The target was the transcription elongation factor GreA from Planctomycetota, and the binder was a nanobody.

Target sequence: MDETQKSPADCGRIDEEQAAMADDRIPMTREGYDKKKAELDQMQNVEMIEITKRVATARDLGDLSENAEYHAAREDQGMLEARINMLRYQLSRAYIIDKDTLPTDSIAFGSRVKVKDLDMGEEEVFELVGPGQENPDKNRILTSSPIAQGLLGKKKGDKVEIQVPRGVIRFKVLEISVADLD

Starting nanobody: QVQLQESGGGLVQAGDSLRLSCAASGRPISRYSIGWFRQAPGKEREFVAGIILLLDITHYADFVKGRFTISRDNVKNTVYLQMNSLKPEDTAVYYCAARRGYNASIETGKYAYWGQGTQVTVSS

Here is the predicted structure of the unmutated complex.
Amino acid sequence: MDETQKSPADCGRIDEEQAAMADDRIPMTREGYDKKKAELDQMQNVEMIEITKRVATARDLGDLSENAEYHAAREDQGMLEARINMLRYQLSRAYIIDKDTLPTDSIAFGSRVKVKDLDMGEEEVFELVGPGQENPDKNRILTSSPIAQGLLGKKKGDKVEIQVPRGVIRFKVLEISVADLD
Amino acid sequence: QVQLQESGGGLVQAGDSLRLSCAASGRPISRYSIGWFRQAPGKEREFVAGIILLLDITHYADFVKGRFTISRDNVKNTVYLQMNSLKPEDTAVYYCAARRGYNASIETGKYAYWGQGTQVTVSS
């Protein structure tokens, strides 16, 4: 285990980062971070300006019929503000991962994990992510979730039993790789 | 193999409520994910709501969140969709579908077992 701290660009794997990072960091590649930053800049510098002009124009038309367009424009503005705030949060919590240095011998933040479901006899794939990146449709689960908590720290070949609200899940870890962080 | 049958559809007025049932047979559904989908005439089948039964986790499409509630009765091997404040736009054939595993999905191709569907018609 590497005991030396590294710069964000060289982020390795150290014990204090694992212990401190469970739910507070969002893993990204450098490329993924740069893409999200550009998206944020576009939203702030182009889209927000345009929606703000739309709101002002709707207000200036000055009739009861314009109230519906004004309210629609304000709703759109609020939705854009929420998206901007989510991107800011994600970028402020970003943990840059170099996929070439990420360990694949144990399950960690940012892992893609293939398991055998010992009860159902089928394979499942999970990606362990942080707040704002969860996506049930893509099996992206929070590291705080019961399944992720049961998988963290496990190695290829391990059998895992996970208590869940309505029973027990039994997995065998088949493969560990790096999640699609973009 | 699990077999699914929807019921509870019908003709109602805007603002009314309906409860759809998805009765399963052949196998207990406790280790399945159940999804509700709908298909309006001329449109593709779209995700409405889902439940991962073992994890007790529910998911809702943005357009129905707050109006619909999914629930289950494990003894009857049945999943329900309570639909409140119905709108004419909710008119569709509603299907339930099942997949094994611990995930919900909005993609129809992820579900191996499908019911026959039940018609819901909401008039203004």

The site consisted mostly of strands and loops. It combined acidic residues (Asp117, Asp119, Glu122, Glu124, Asp137) with hydrophobic ones (Met120, Phe126, Ile147, Val164, Ile169, Phe171) and a loop bearing Arg166. Numbering runs sequentially along each chain rather than by an antibody scheme. All structures and binding outcomes here were computed, and none was tested experimentally.

## Step 1: Positions 55 and 56

In the binder's CDR2, Leu55 to Glu was paired with Asp56 to Asn. Leu55 had rested against target Val164, and Asp56 had formed a salt bridge with target Arg166. My read on the pair was a large predicted loss in affinity. The binder could no longer be placed reliably. Putting charge beside a hydrophobic surface and removing a salt bridge were both plausible causes.

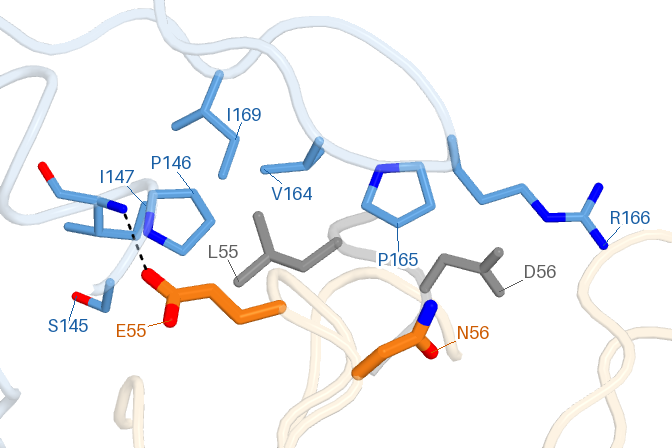
Leu55 to Glu and Asp56 to Asn near target Val164 and Arg166, with old side chains gray, new ones orange and target residues blue. Each close-up shows one of several predicted models, with close polar atoms joined by dashes; the text follows the consensus of the predictions, so the two can differ.

## Step 2: Positions 55 and 59

Leu55 to Tyr again replaced the binder's contact with target Val164, while His59 to Met changed a CDR2 residue with no consistent partner. The pair appeared detrimental to predicted binding. No dependable pose emerged. Tyrosine may have been too bulky, though Met59 could also have contributed.

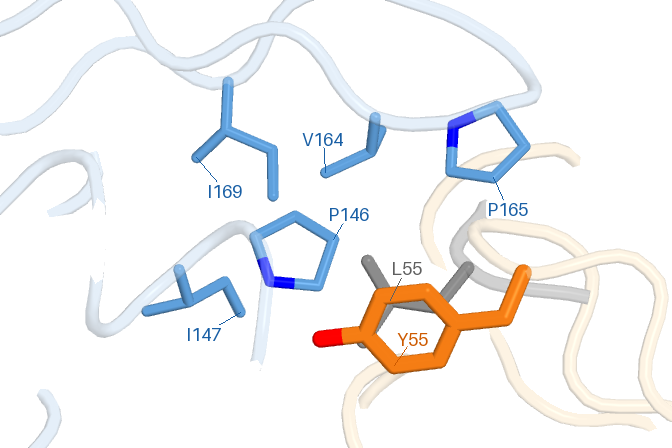
Leu55 to Tyr near target Pro146, Ile147 and Val164.

## Step 3: Position 101

Gly101 to Tyr added a ring in CDR3, where the glycine had only grazed target Glu124. Predicted binding stayed about level, and the mutation was not kept. Tyr101 hydrogen-bonded to target Asp117 and leaned on Met120 and Ile169. However, binder Tyr102 lost its own bond to Asp117, and binder Leu54 left target Val164 and Ile169, so gains and losses probably cancelled.

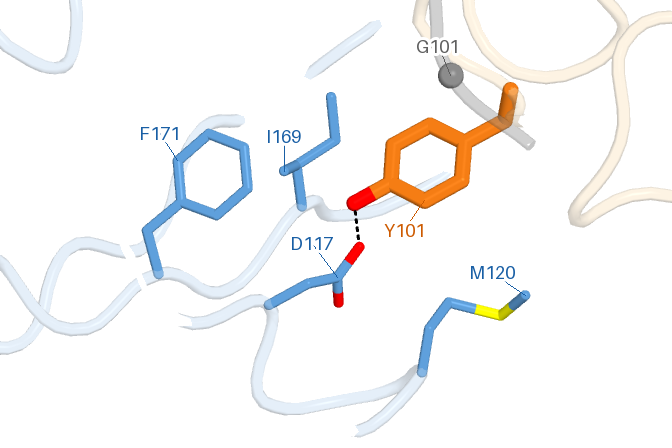
Gly101 to Tyr near target Asp117, Met120 and Ile169, with the old binder overlaid on the new pose.

## Step 4: Position 102

Tyr102 to His changed a CDR3 residue that had hydrogen-bonded to target Asp117 and lain against Ile147, Ile169 and Phe171. With histidine present, the binder's hold was predicted to tighten, and this became the working design. His102 kept those contacts and added side-chain and backbone hydrogen bonds to target Glu124. The smaller polar ring seemed to suit a hydrophobic patch edged with acids.

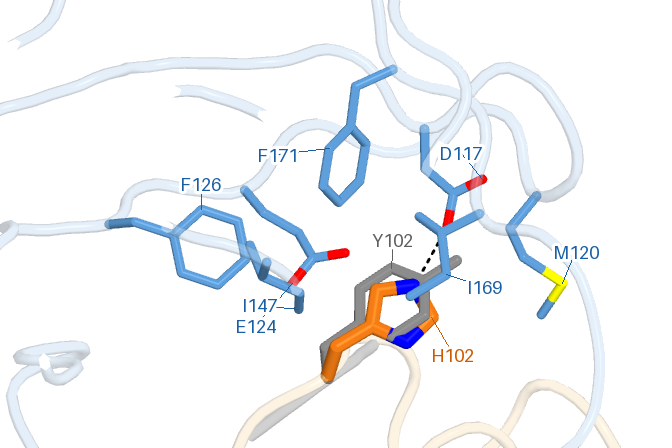
Tyr102 to His among target Asp117, Glu124, Ile147, Ile169 and Phe171.

## Step 5: Positions 32 and 105

Tyr32 to Lys in CDR1 came with Ser105 to Ala in CDR3. The tyrosine had touched target Met120, and the serine had hydrogen-bonded to target Asp137. For this variant, modelled binding deteriorated sharply. Its placement became uncertain, perhaps through loss of the aromatic ring, the hydroxyl or both.

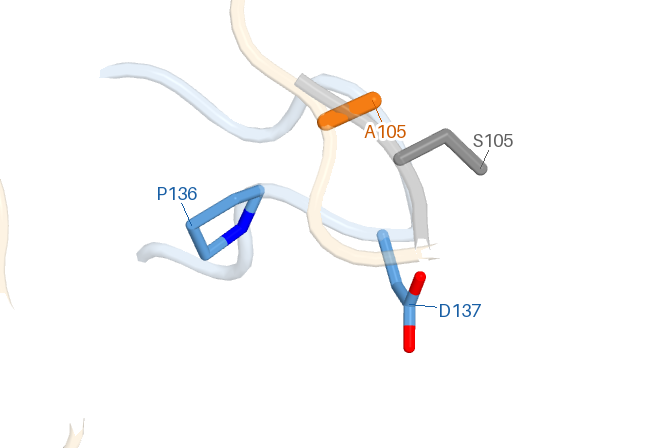
Ser105 to Ala near target Pro136 and Asp137.

## Step 6: Positions 28 and 106

Pro28 to Gly in CDR1 accompanied Ile106 to Thr in CDR3. Pro28 had no regular partner, and Ile106 had bonded to target Asp137 only through its backbone. I read the pair as a predicted gain in affinity, and both mutations entered the working design. Thr106 added a side-chain hydrogen bond to Asp137, and framework Asn74 gained bonds to target Arg166. Gly28 remained out of contact, making the threonine hydroxyl the likelier explanation, although neither mutation was tested alone.

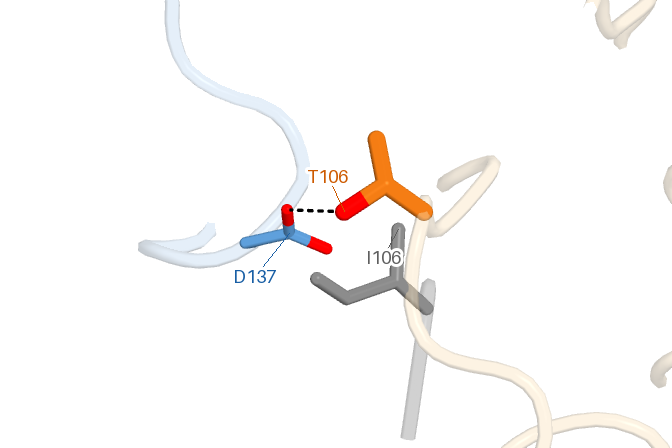
Ile106 to Thr beside target Asp137.

## Step 7: Positions 102 and 106

His102 to Tyr and Thr106 to Ile restored the starting residues where the binder had hydrogen-bonded to target Glu124 and Asp137, respectively. The reversal appeared harmful to computed binding. Tyr102 bonded to Asp117 instead of Glu124, and Ile106 made no lasting contact. This supported a role for the lost polar contacts without separating their contributions.

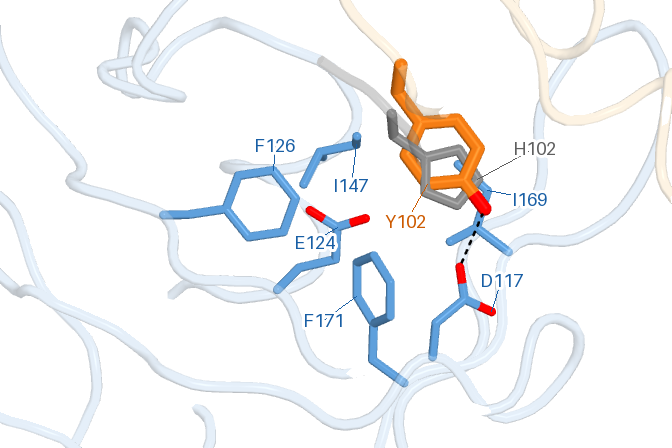
His102 to Tyr near target Asp117, Glu124 and Phe171.

## Step 8: Position 53

Leu53 to Arg altered a CDR2 residue that had only brushed target Arg166. Predicted binding dropped steeply. The model found no convincing arrangement, and so slight a contact did not explain the loss. Leucine may have supported the loop's shape.

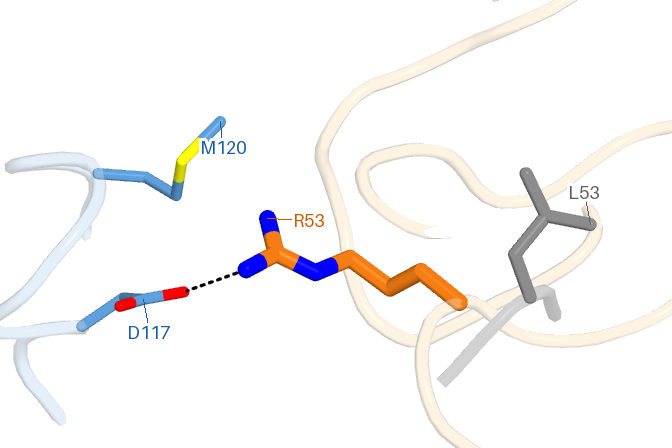
Leu53 to Arg, shown with target Asp117 and Met120.

## Step 9: Positions 53 and 100

Leu53 to Thr, at the same marginal contact, was combined with Arg100 to Trp in CDR3. Arg100 had lain along target Met120 and formed a salt bridge with Glu122. With both mutations, the binder's hold was expected to loosen greatly. The pose was again unresolved. Tryptophan could not supply the salt bridge, but losing Leu53 might have been enough by itself.

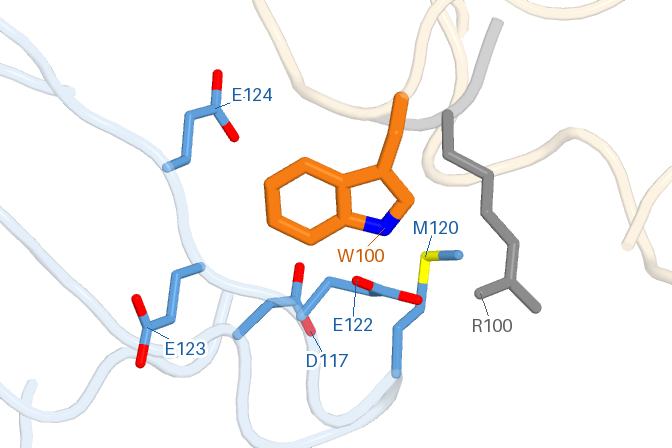
Arg100 to Trp near target Met120 and Glu122.

## Step 10: Position 31

Arg31 to Ser shortened a CDR1 side chain that had formed a salt bridge with target Asp119, bonded to the Val168 backbone and touched Met120. For this variant, predicted binding weakened greatly. Ser31 retained only the Met120 contact, and binder His102 lost its side-chain bond to Glu124. Arginine's reach and charge evidently outweighed any repulsion from nearby target Arg170.

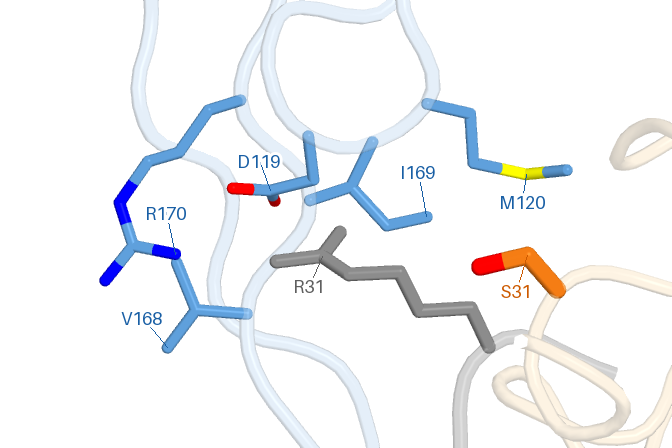
Arg31 to Ser near target Asp119, Met120, Val168 and Arg170.

## Step 11: Position 102

His102 to Met replaced the binder ring that had bonded to target Glu124 and nestled against Ile147, Ile169 and Phe171. My read was a large fall in predicted affinity. No trustworthy pose remained. Methionine lacked the ring and hydrogen-bond donor shared by histidine and tyrosine, suggesting that hydrophobicity alone was insufficient.

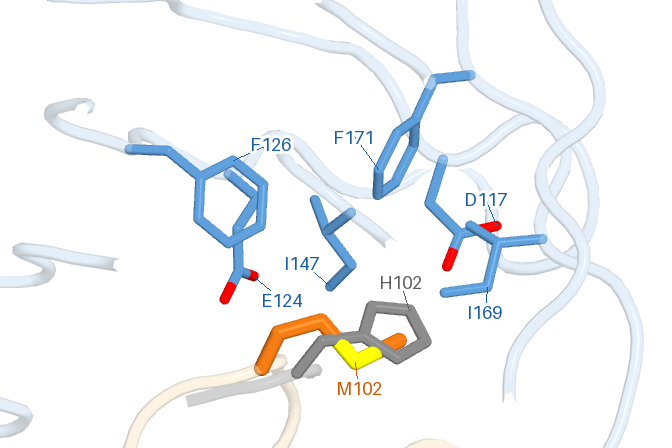
His102 to Met among target Glu124, Ile147, Ile169 and Phe171.

## Step 12: Positions 100 and 103

Arg100 to Lys and Asn103 to Leu both lay in CDR3. Arg100 had contacted target Met120 and Glu122, while Asn103 had hydrogen-bonded to target Asn139. The pair appeared beneficial to predicted binding and joined the working design. Lys100 preserved the arginine's contacts, including the salt bridge, and Leu103 settled against target Phe126, Pro136 and Asn139. The added hydrophobic contact was the likely benefit, though it was not isolated.

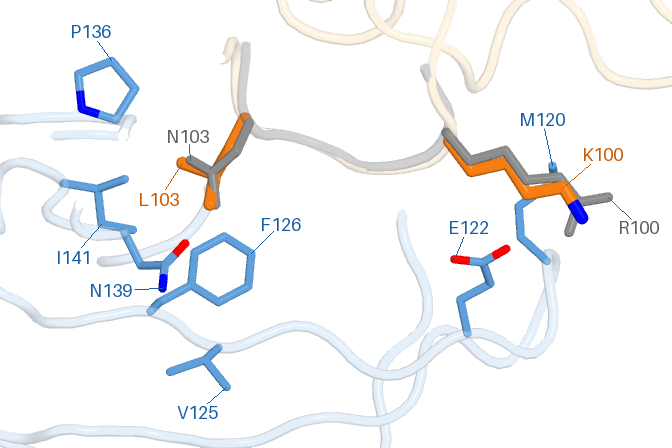
Arg100 to Lys and Asn103 to Leu near target Glu122, Phe126, Pro136 and Asn139.

## Step 13: Positions 56 and 103

Asp56 to Leu changed the binder's salt-bridge partner for target Arg166, and Leu103 to Lys changed its contact with Phe126, Pro136 and Asn139. Modelled binding fell markedly. Leu56 touched Pro165 and Arg166 but offered no charge. Lys103 bonded to Asn139 and stayed against Phe126, but left Pro136. Either exchange could have been costly.

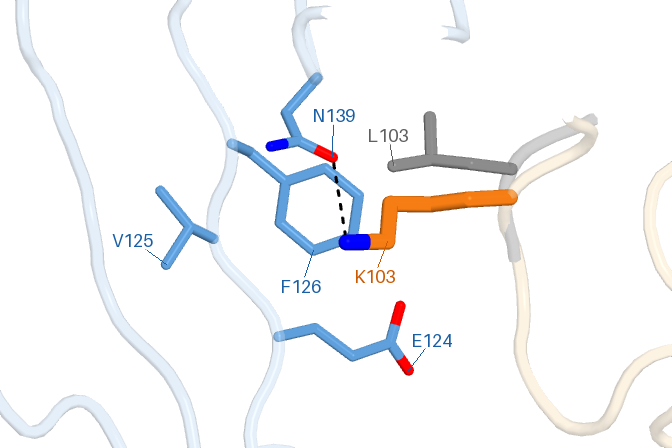
Leu103 to Lys near target Phe126 and Asn139, with the old binder overlaid on the new pose.

## Step 14: Positions 102 and 107

His102 to Tyr was paired with Glu107 to Leu in CDR3. His102 had bonded to target Glu124, and Glu107 had sat near the like-charged target Asp137. With these mutations, the hold was predicted to loosen substantially. Tyr102 lost Glu124 and Ile147, and Leu107 found no stable partner. Any relief from repulsion apparently failed to compensate.

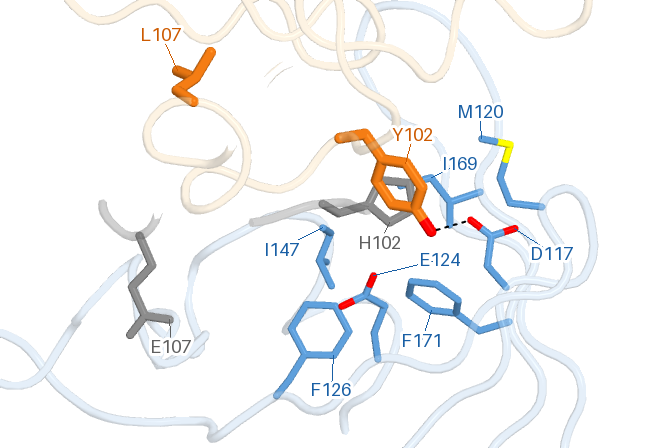
His102 to Tyr and Glu107 to Leu, shown with target Asp117, Glu124 and Ile147.

## Step 15: Positions 32 and 106

Tyr32 to Lys came with Thr106 to Asp. These binder residues had touched target Met120 and hydrogen-bonded to target Asp137, respectively. For this variant, predicted binding deteriorated. Lys32 gained a salt bridge with Glu122 but left Met120, while Asp106 traded hydrogen bonds for a like-charge encounter with Asp137. Either loss might have outweighed the new bridge.

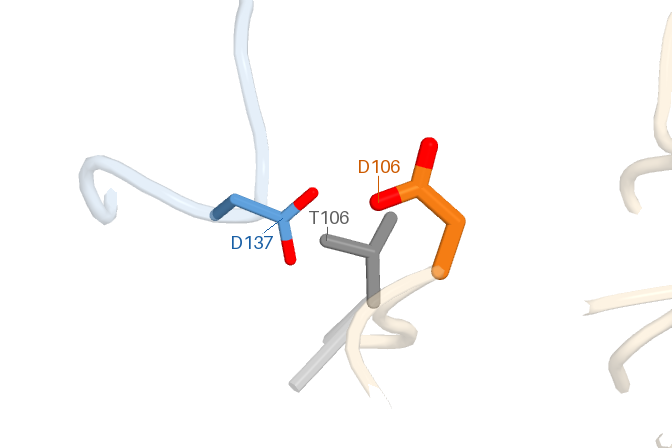
Thr106 to Asp beside target Asp137.

## The resulting design

The best design overall came from step 12 and carried Pro28 to Gly, Arg100 to Lys, Tyr102 to His, Asn103 to Leu and Ile106 to Thr. Its predicted binding was far better than the starting nanobody's, with moderate confidence in the interface.

Final sequence: QVQLQESGGGLVQAGDSLRLSCAASGRGISRYSIGWFRQAPGKEREFVAGIILLLDITHYADFVKGRFTISRDNVKNTVYLQMNSLKPEDTAVYYCAARKGHLASTETGKYAYWGQGTQVTVSS

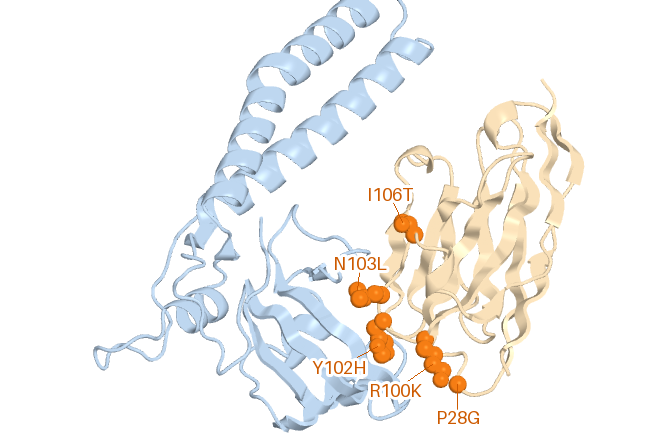
The final complex, with the target pale blue, the binder pale orange and side chains that differ from the start as orange spheres.

## What the target wants

The predictions favored positive binder residues facing the acidic edge: Arg31 at target Asp119 and Lys100 at Glu122. At binder position 102, they favored a small polar ring that could bond to Glu124 while covering Ile147, Ile169 and Phe171.

Mostly paired mutations gave weaker support for hydroxyls at binder positions 105 and 106 facing Asp137, and for Asp56 opposite Arg166. They also pointed to hydrophobic contact from Tyr32 to Met120, Leu55 to Val164, and Leu103 to Phe126 and Pro136.

The predictions argued against shortening Arg31, replacing His102 with methionine or tyrosine, and disturbing Leu53 despite its slight contact. More tentatively, they disfavored charge at positions 32, 55 and 103, and an acid at 106.